# Substitutions in a minibinder designed against acyl carrier protein

The target was an acyl carrier protein from Bacillota, a small protein that carries growing acyl chains during biosynthesis.

Target sequence: MMSRKEIMDKIQDIFRNNFDDDTLIITESTSAQDIEDWDSFEQMRLIVAMEHEFKIKLDIRAVAALKDVGDMSRLIEKKLSIAQ

Starting binder, 93 residues: NDDDDDEAAILIIIVADGLKKLRRMLDSLKNFNVSPSVRKRLEQRINYIERAFKEALKKEDDDNFIDDLRQLILMIAAVVDFIKRLIKEIKAQ

This is the structural model for those sequences.
Amino acid sequence: MMSRKEIMDKIQDIFRNNFDDDTLIITESTSAQDIEDWDSFEQMRLIVAMEHEFKIKLDIRAVAALKDVGDMSRLIEKKLSIAQ
Amino acid sequence: NDDDDDEAAILIIIVADGLKKLRRMLDSLKNFNVSPSVRKRLEQRINYIERAFKEALKKEDDDNFIDDLRQLILMIAAVVDFIKRLIKEIKAQ
């Protein structure tokens, strides 16, 4: 089973690629308030990248309710445990 | 379905935000040395996506509505990625 740290490392890589910023530091408390360009369209792009990276499917309604990356990581972790 | 109505509302906002981003990005290309033909092709692509969105909104009860919106999001993302690469290439010169 993938660790929380491994999930967070992959999420950071996805964010860095999406926002073209290799210096981004992503923590569980990181939210749209911390990244200027993070609107609903960019959030969908991030989610599609996460679905591809983790080989899971995320419900767009559940995604719309997420407040921060910590919520994202917990949702991914839950989906990975179900998919095993 | 009530769940389909919720998903549709979310996707409509995402498409609208994406098109708004594309228009801002197209306008910003005025600050770069982009050929007139490339700029025209980008504008035509964005115009097409906007028309397709307006047409999809007329058919909100159609069985394909959710899929059409998802396809529009993919088209928008492709144009966003193209513009980002174009700007990076120009800045590297």
């Amino acid at each position: 089973m993938m660790s929380r740290k491994e999930i967070m490392d992959k999420i950071q890589d996805i964010f860095r690629n999406n926002f073209d910023d290799d210096t981004l530091i992503i923590t569980e408390s990181t939210s749209a308030q911390d990244i200027e360009d993070w609107d609903s369209f960019e959030q969908m792009r991030l989610i599609v990248a996460m679905e591809h990276e983790f080989k899971i499917k995320l419900d767009i309604r559940a995604v719309a309710a997420l407040k921060d990356v910590g919520d994202m990581s917990r949702l991914i972790e839950k989906k990975l445990s179900i998919a095993q | 379905n009530d769940d389909d109505d919720d998903e549709a509302a979310i996707l409509i906002i995402i498409v609208a935000d994406g098109l708004k981003k594309l228009r801002r990005m197209l306008d910003s290309l005025k600050n770069f040395n982009v050929s007139p033909s490339v700029r025209k092709r980008l504008e035509q692509r964005i115009n097409y996506i906007e028309r397709a969105f307006k047409e999809a909104l007329k058919k909100e009860d159609d069985d394909n509505f959710i899929d059409d919106l998802r396809q529009l999001i993919l088209m928008i993302a492709a144009v966003v990625d193209f513009i980002k690469r174009l700007i990076k290439e120009i800045k590297a010169q």

The site was largely helical and included target Ser40, Phe41, Met44, Arg45, Ile60 and Arg61, with Asp20 and Asp39 in loops. Binder helices 1 and 3 faced it. All structures and binding changes came from a prediction model's assessment of each interface, not from measurement.

Each mutant was compared with the parent sequence, the best design up to that point. Substituted positions are always the binder's.

## 1. Ala77Ile

Ala77, in helix 3, only grazed target Phe41. The variant's affinity was estimated to be higher than that of the starting design, and it became the parent sequence. Ile77 packed against target Phe41, Arg45 and Val48, suggesting that the larger hydrophobic side chain filled space that alanine had left empty.

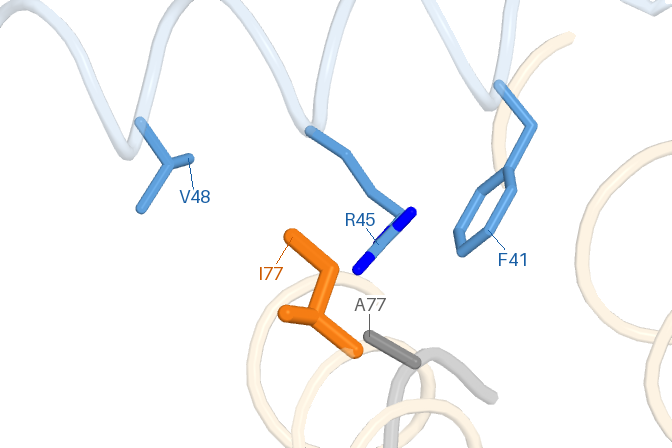
Ala77Ile beside target Phe41, Arg45 and Val48, with the old side chain gray, the new one orange and target residues blue. In every panel, a dashed line is a polar contact in that particular model; the description keeps to bonds found in a majority of the models.

## 2. Leu11Lys and Ile77Arg

Leu11, in helix 1, lay against target Ile60, and Ile77 against Phe41, Arg45 and Val48. The prediction was that the pair left binding essentially unchanged, so neither was kept. Lys11 still met Ile60, while Arg77 packed on target Phe41, Met44 and Val48. Their long aliphatic stems probably stood in for the hydrophobic side chains.

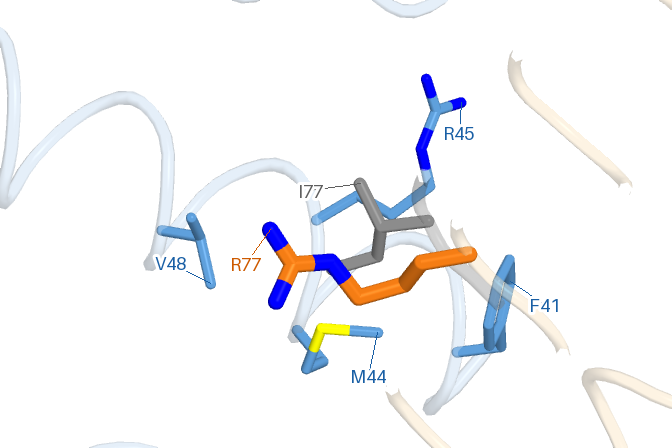
Ile77Arg with target Phe41, Met44, Arg45 and Val48.

## 3. Arg70Leu and Lys84Val

In helix 3, Arg70 brushed target Ile60. Lys84 formed a salt bridge with target Asp20 and a hydrogen bond to the Asn18 backbone, but sat near the positive Arg45. The mutant was expected to bind about as avidly as the parent sequence, which was retained. Leu70 remained marginal, and Val84 lost the polar bonds. Binder Lys88 traded its Asp20 salt bridge for hydrogen bonds to target Asn17, which, with less repulsion from Arg45, may have compensated.

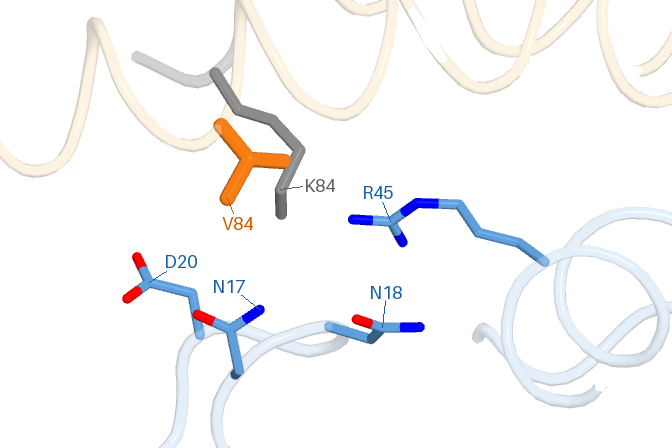
Lys84Val with target Asn17, Asn18, Asp20 and Arg45.

## 4. Lys21Arg

Lys21, in helix 1, packed on target Phe41 and formed a salt bridge with Glu42. With arginine there, modelled binding held steady, and the substitution was dropped. Arg21 added a salt bridge to target Asp39 and a hydrogen bond to the Asp37 backbone. Its proximity to target Arg45 may have offset these gains.

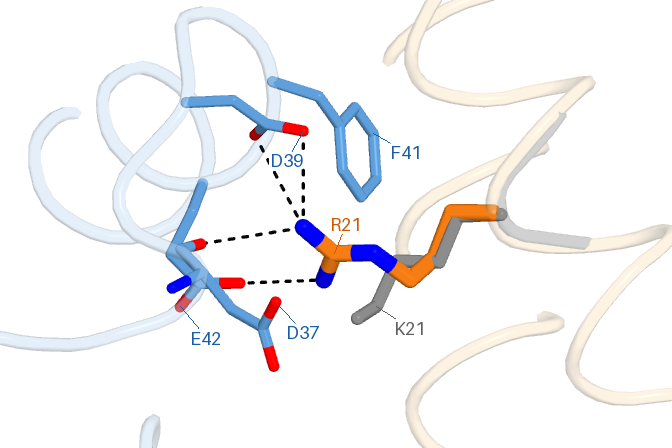
Lys21Arg with target Asp37, Asp39, Phe41 and Glu42.

## 5. Ile77Glu and Val80Ile

Ile77 and Val80 both rested on target Phe41 and Arg45, and Ile77 also reached Val48. Weaker binding was computed for the pair, which was discarded. Glu77 formed a salt bridge with Arg45 but lost Val48, and Ile80 packed only on Phe41. The charge pair may have been poor compensation for lost hydrophobic packing, although neither substitution was tested alone.

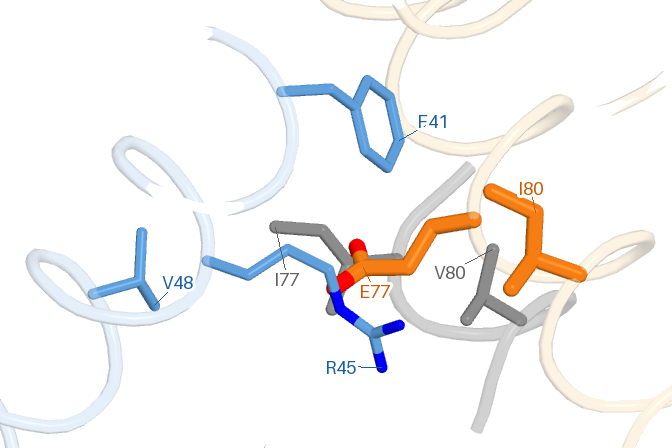
Ile77Glu and Val80Ile with target Phe41, Arg45 and Val48.

## 6. Ile10Val and Lys21Tyr

Ile10, in helix 1, packed against target Ile60 and Arg61, while Lys21 engaged Phe41 and Glu42. Together the substitutions were predicted to impair engagement severely, and the parent sequence stood. Val10 scarcely reached Ile60, and Tyr21 kept only Phe41. Lost packing at position 10, a poorly accommodated ring at 21, or both could have been responsible.

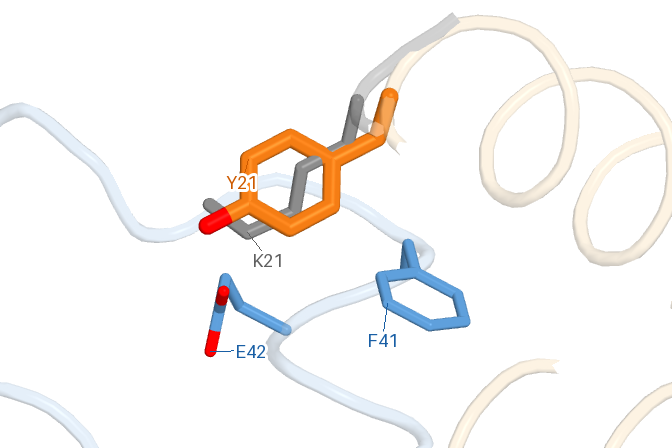
Lys21Tyr with target Phe41 and Glu42.

## 7. Lys21Thr and Ile76Gln

Lys21 and the helix 3 residue Ile76 both contacted target Phe41, with Lys21 also paired to Glu42. Estimated affinity exceeded that of the parent sequence, and both substitutions were carried forward. Thr21 and Gln76 stayed on Phe41, and the Glu42 salt bridge proved dispensable. Binder Asp17 gained packing on Phe41 and a hydrogen bond to the target Ser40 backbone, so the pair may have let helix 1 seat better.

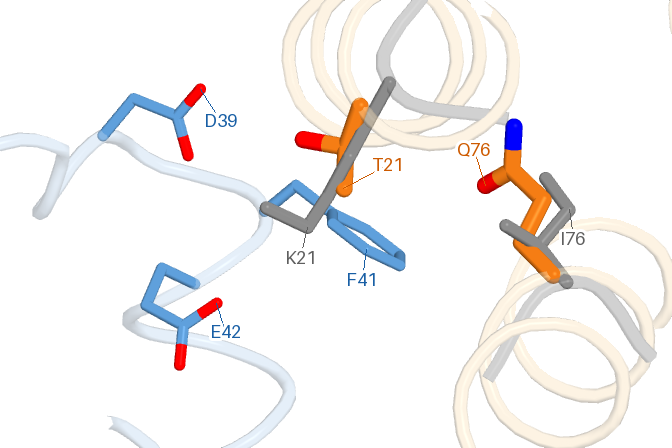
Lys21Thr and Ile76Gln with target Asp39, Phe41 and Glu42.

## 8. Asp3Trp, Asp6Lys and Ile10Ala

Early in helix 1, Asp3 packed on target Arg61 and Asp6 skimmed it, while Ile10 contacted Ile60, Arg61 and Ala64. The model suggested that these substitutions weakened binding, and none was kept. Trp3 still met Arg61, but Lys6 and Ala10 made no stable contact. Plausible causes were the lost isoleucine packing and the replacement of negative charges near an arginine.

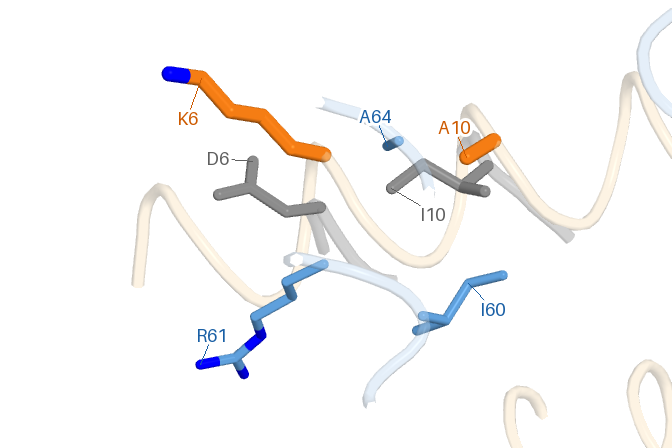
Ile10Ala and Asp6Lys with target Ile60, Arg61 and Ala64.

## 9. Lys58Ala and Val80Ala

Lys58, in helix 2, had no lasting target contact, whereas Val80 packed on target Phe41 and Arg45. The mutant was expected to bind less avidly than the parent sequence and was set aside. Ala80 kept Arg45 but lost Phe41, as did binder Asp17. Since position 58 remained outside the interface, thinner packing around Phe41 was the likelier cause.

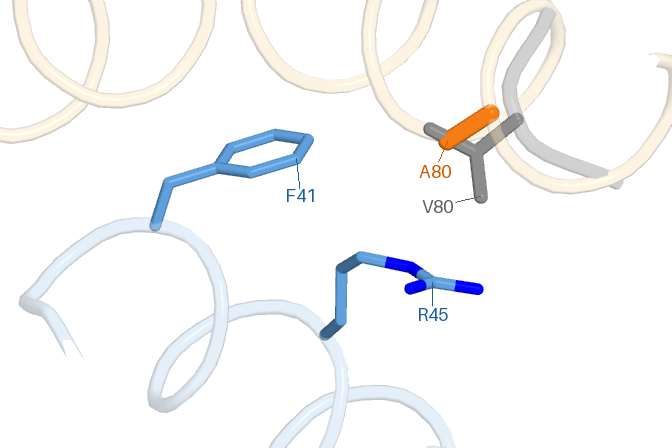
Val80Ala with target Phe41 and Arg45.

## 10. Ile13Lys and Ile14Val

Midway along helix 1, Ile13 lightly touched target Ser40, and Ile14 packed on Ser40, Phe41 and Met44. Modelled binding rose, making this mutant the parent sequence. Val14 kept the same partners, and the Lys13 backbone hydrogen-bonded to Ser40. The smaller valine may have eased the helix's approach, but its effect was not separated from that of Lys13.

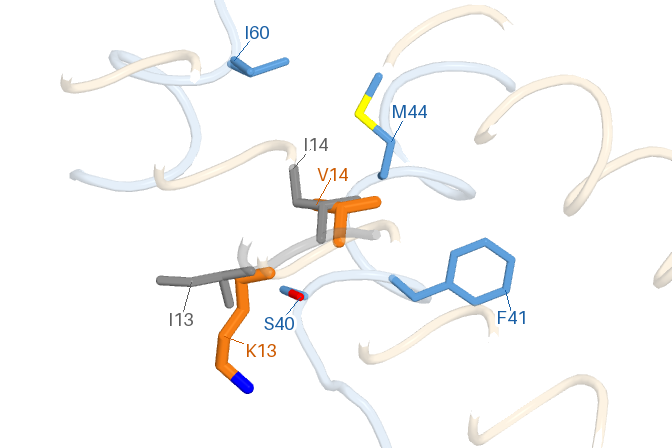
Ile14Val and Ile13Lys with target Ser40, Phe41, Met44 and Ile60.

## 11. Asp17Asn and Lys84Ala

Asp17 hydrogen-bonded to the side chain and backbone of target Ser40, despite lying beside the negative Asp39. Lys84 bonded to target Asn18 and Asp20. Computed binding was weaker, and the pair was rejected. Asn17 kept the Ser40 side-chain bond but not the backbone bond, binder Lys13 also lost Ser40, and Ala84 lost contact with the target. These losses apparently outweighed any relief of charge repulsion.

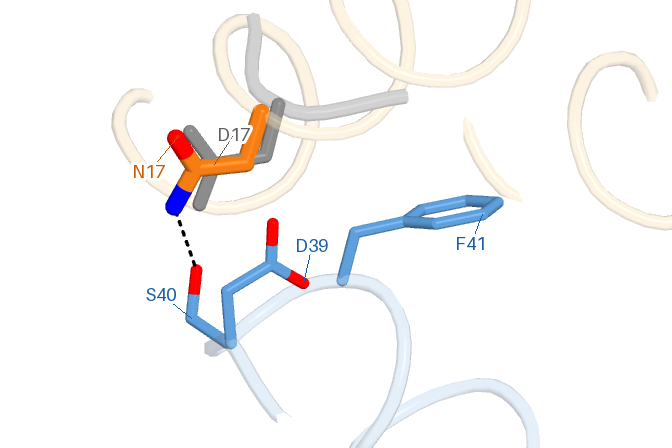
Asp17Asn with target Asp39, Ser40 and Phe41.

## 12. Asp3Ala

Asp3 engaged target Arg61 through packing, a salt bridge and a backbone hydrogen bond. With alanine there, engagement was predicted to be preserved, and the parent sequence remained in place. Only the backbone bond survived, suggesting that this salt bridge near the binder's terminus contributed little.

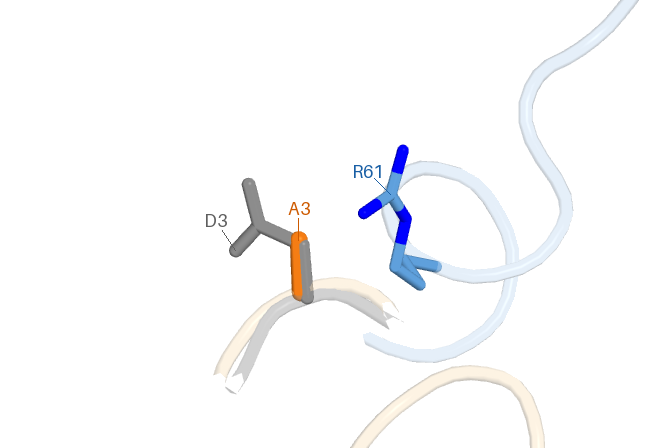
Asp3Ala with target Arg61.

## 13. Ile10Val, Val14Phe and Thr21Phe

Ile10 packed on target Ile60 and Arg61, Val14 on Ser40, Phe41 and Met44, and Thr21 on Phe41. Affinity was estimated to be far below that of the parent sequence, and the mutant was discarded. The model could not place this binder reliably, so contacts offered no explanation. Crowding by the new rings was possible. Like mutant 6, it combined Val10 with an aromatic residue at 21.

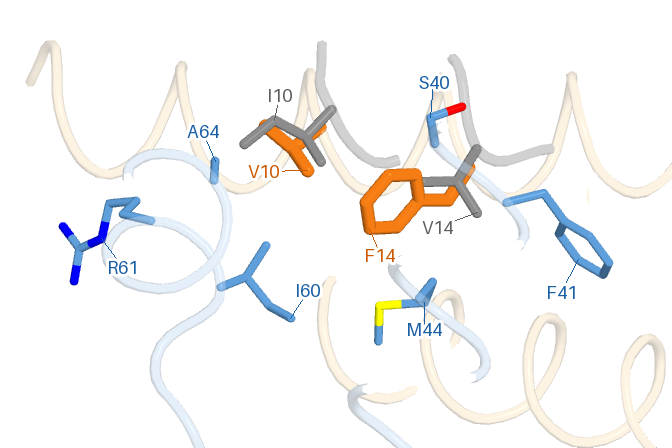
Val14Phe and Ile10Val with target Ser40, Phe41, Met44, Ile60, Arg61 and Ala64.

## 14. Asp6Glu, Leu74Met and Lys91Arg

Asp6 packed on target Arg61, while Leu74 and Lys91, in helix 3, made no persistent target contact. The prediction was that the substitutions strengthened binding, and all entered the parent sequence. Glu6 stayed on Arg61, Met74 reached target Val48, and Arg91 remained out of contact. Methionine's longer, flexible side chain may have extended the hydrophobic interface, though it was not tested alone.

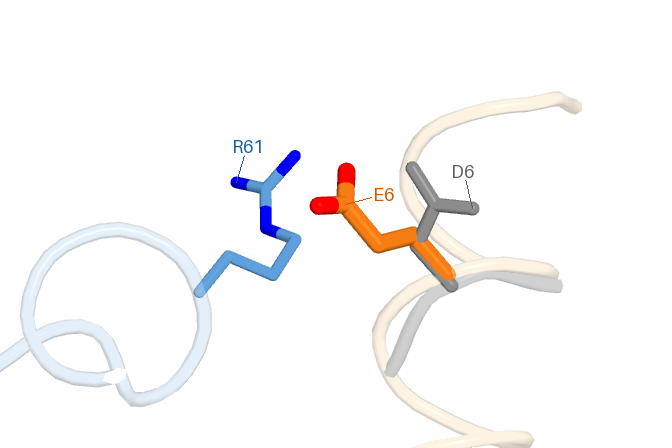
Asp6Glu with target Arg61.

## 15. Asp17Ala and Ile77Val

Asp17 hydrogen-bonded to target Ser40 and packed on Asp39 and Phe41, while Ile77 spanned Phe41, Arg45 and Val48. The mutant was expected to bind less avidly than the parent sequence and was not retained. Each shortened side chain contacted only Phe41. Losing the Ser40 bonds, the reach to Arg45 and Val48, or both probably accounted for the decline.

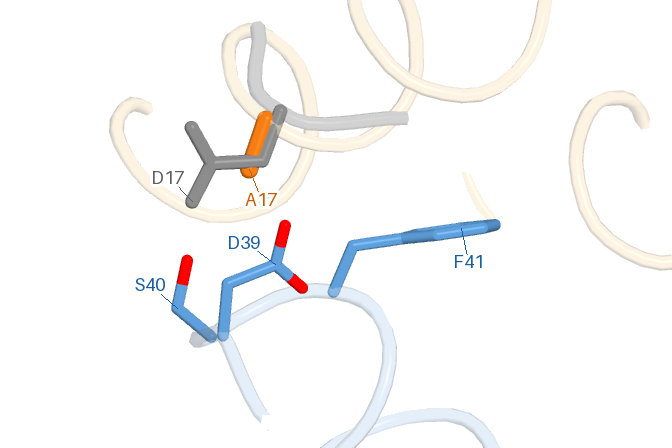
Asp17Ala with target Asp39, Ser40 and Phe41.

## 16. Ile10Pro and Leu11Tyr

Both Ile10 and Leu11 lay against target Ile60, and Ile10 also met Arg61. Modelled binding dropped, leaving the parent sequence unchanged. The new residues kept these partners, but binder Asp3 and Glu6 lost contacts with Arg61. Proline, which lacks the backbone NH needed for helical hydrogen bonding, may have distorted the start of helix 1.

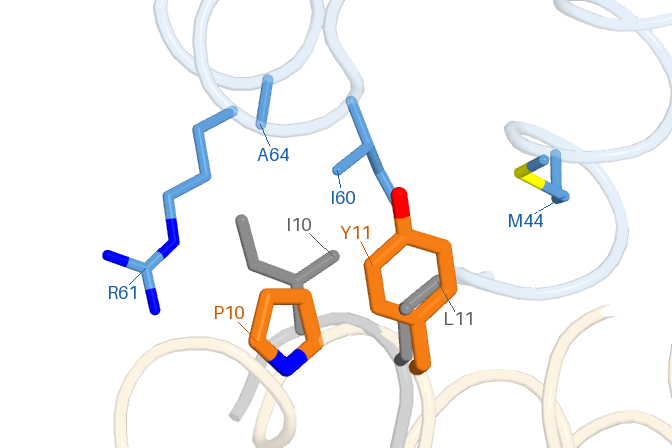
Ile10Pro and Leu11Tyr with target Met44, Ile60, Arg61 and Ala64.

## 17. Asp81Glu and Lys84Met

Asp81, in helix 3, was in marginal contact with target Arg45, and Lys84 bonded to Asn18 and Asp20. Essentially unaltered binding was computed, and neither substitution was adopted. Glu81 made no stable contact, and Met84 only brushed the target. Binder Arg91 took over the salt bridge to Asp20, possibly compensating.

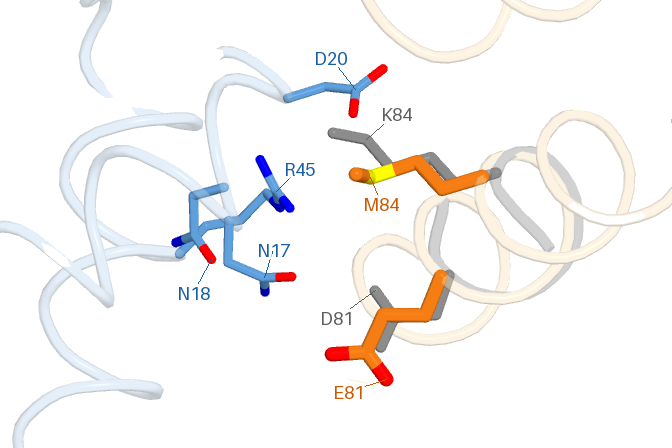
Lys84Met and Asp81Glu with target Asn17, Asn18, Asp20 and Arg45.

## Final design

Mutant 14 was the best overall, with a confidently modelled interface and much stronger predicted binding than the starting design. It carried Asp6Glu, Ile13Lys, Ile14Val, Lys21Thr, Leu74Met, Ile76Gln, Ile77Ile in place of Ala77, and Lys91Arg.

Final sequence: NDDDDEEAAILIKVVADGLKTLRRMLDSLKNFNVSPSVRKRLEQRINYIERAFKEALKKEDDDNFIDDLRQLIMMQIAVVDFIKRLIKEIRAQ

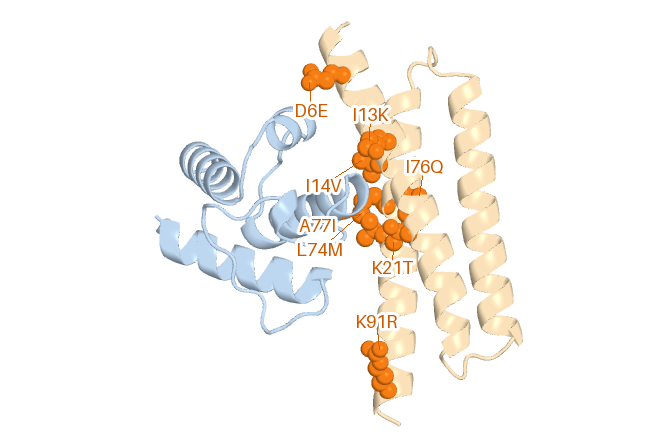
The final complex, with the target pale blue, the binder pale orange and side chains that differ from the start as orange spheres.

## What the target wants from a binder

The predictions favored close packing around target Phe41, Met44 and Val48. Binder position 77 suited a side chain with enough aliphatic reach to meet Val48, and isoleucine there gave the only gain isolated to one substitution. Val14, Thr21, Met74, Gln76 and Val80 completed this surface, with Ile10 and Leu11 covering target Ile60.

Among polar contacts, the predictions favored keeping binder Asp17 bonded to target Ser40. Extra salt bridges from position 21 brought no evident gain, Asp3 was replaceable, and losing Lys84 was tolerated when a neighbor engaged target Asn17 or Asp20.

The substitutions to avoid, all inferred from combined mutants, were smaller residues or proline at 10, aromatic rings at 14 or 21, replacement of Asp17, valine or glutamate at 77, and alanine at 80.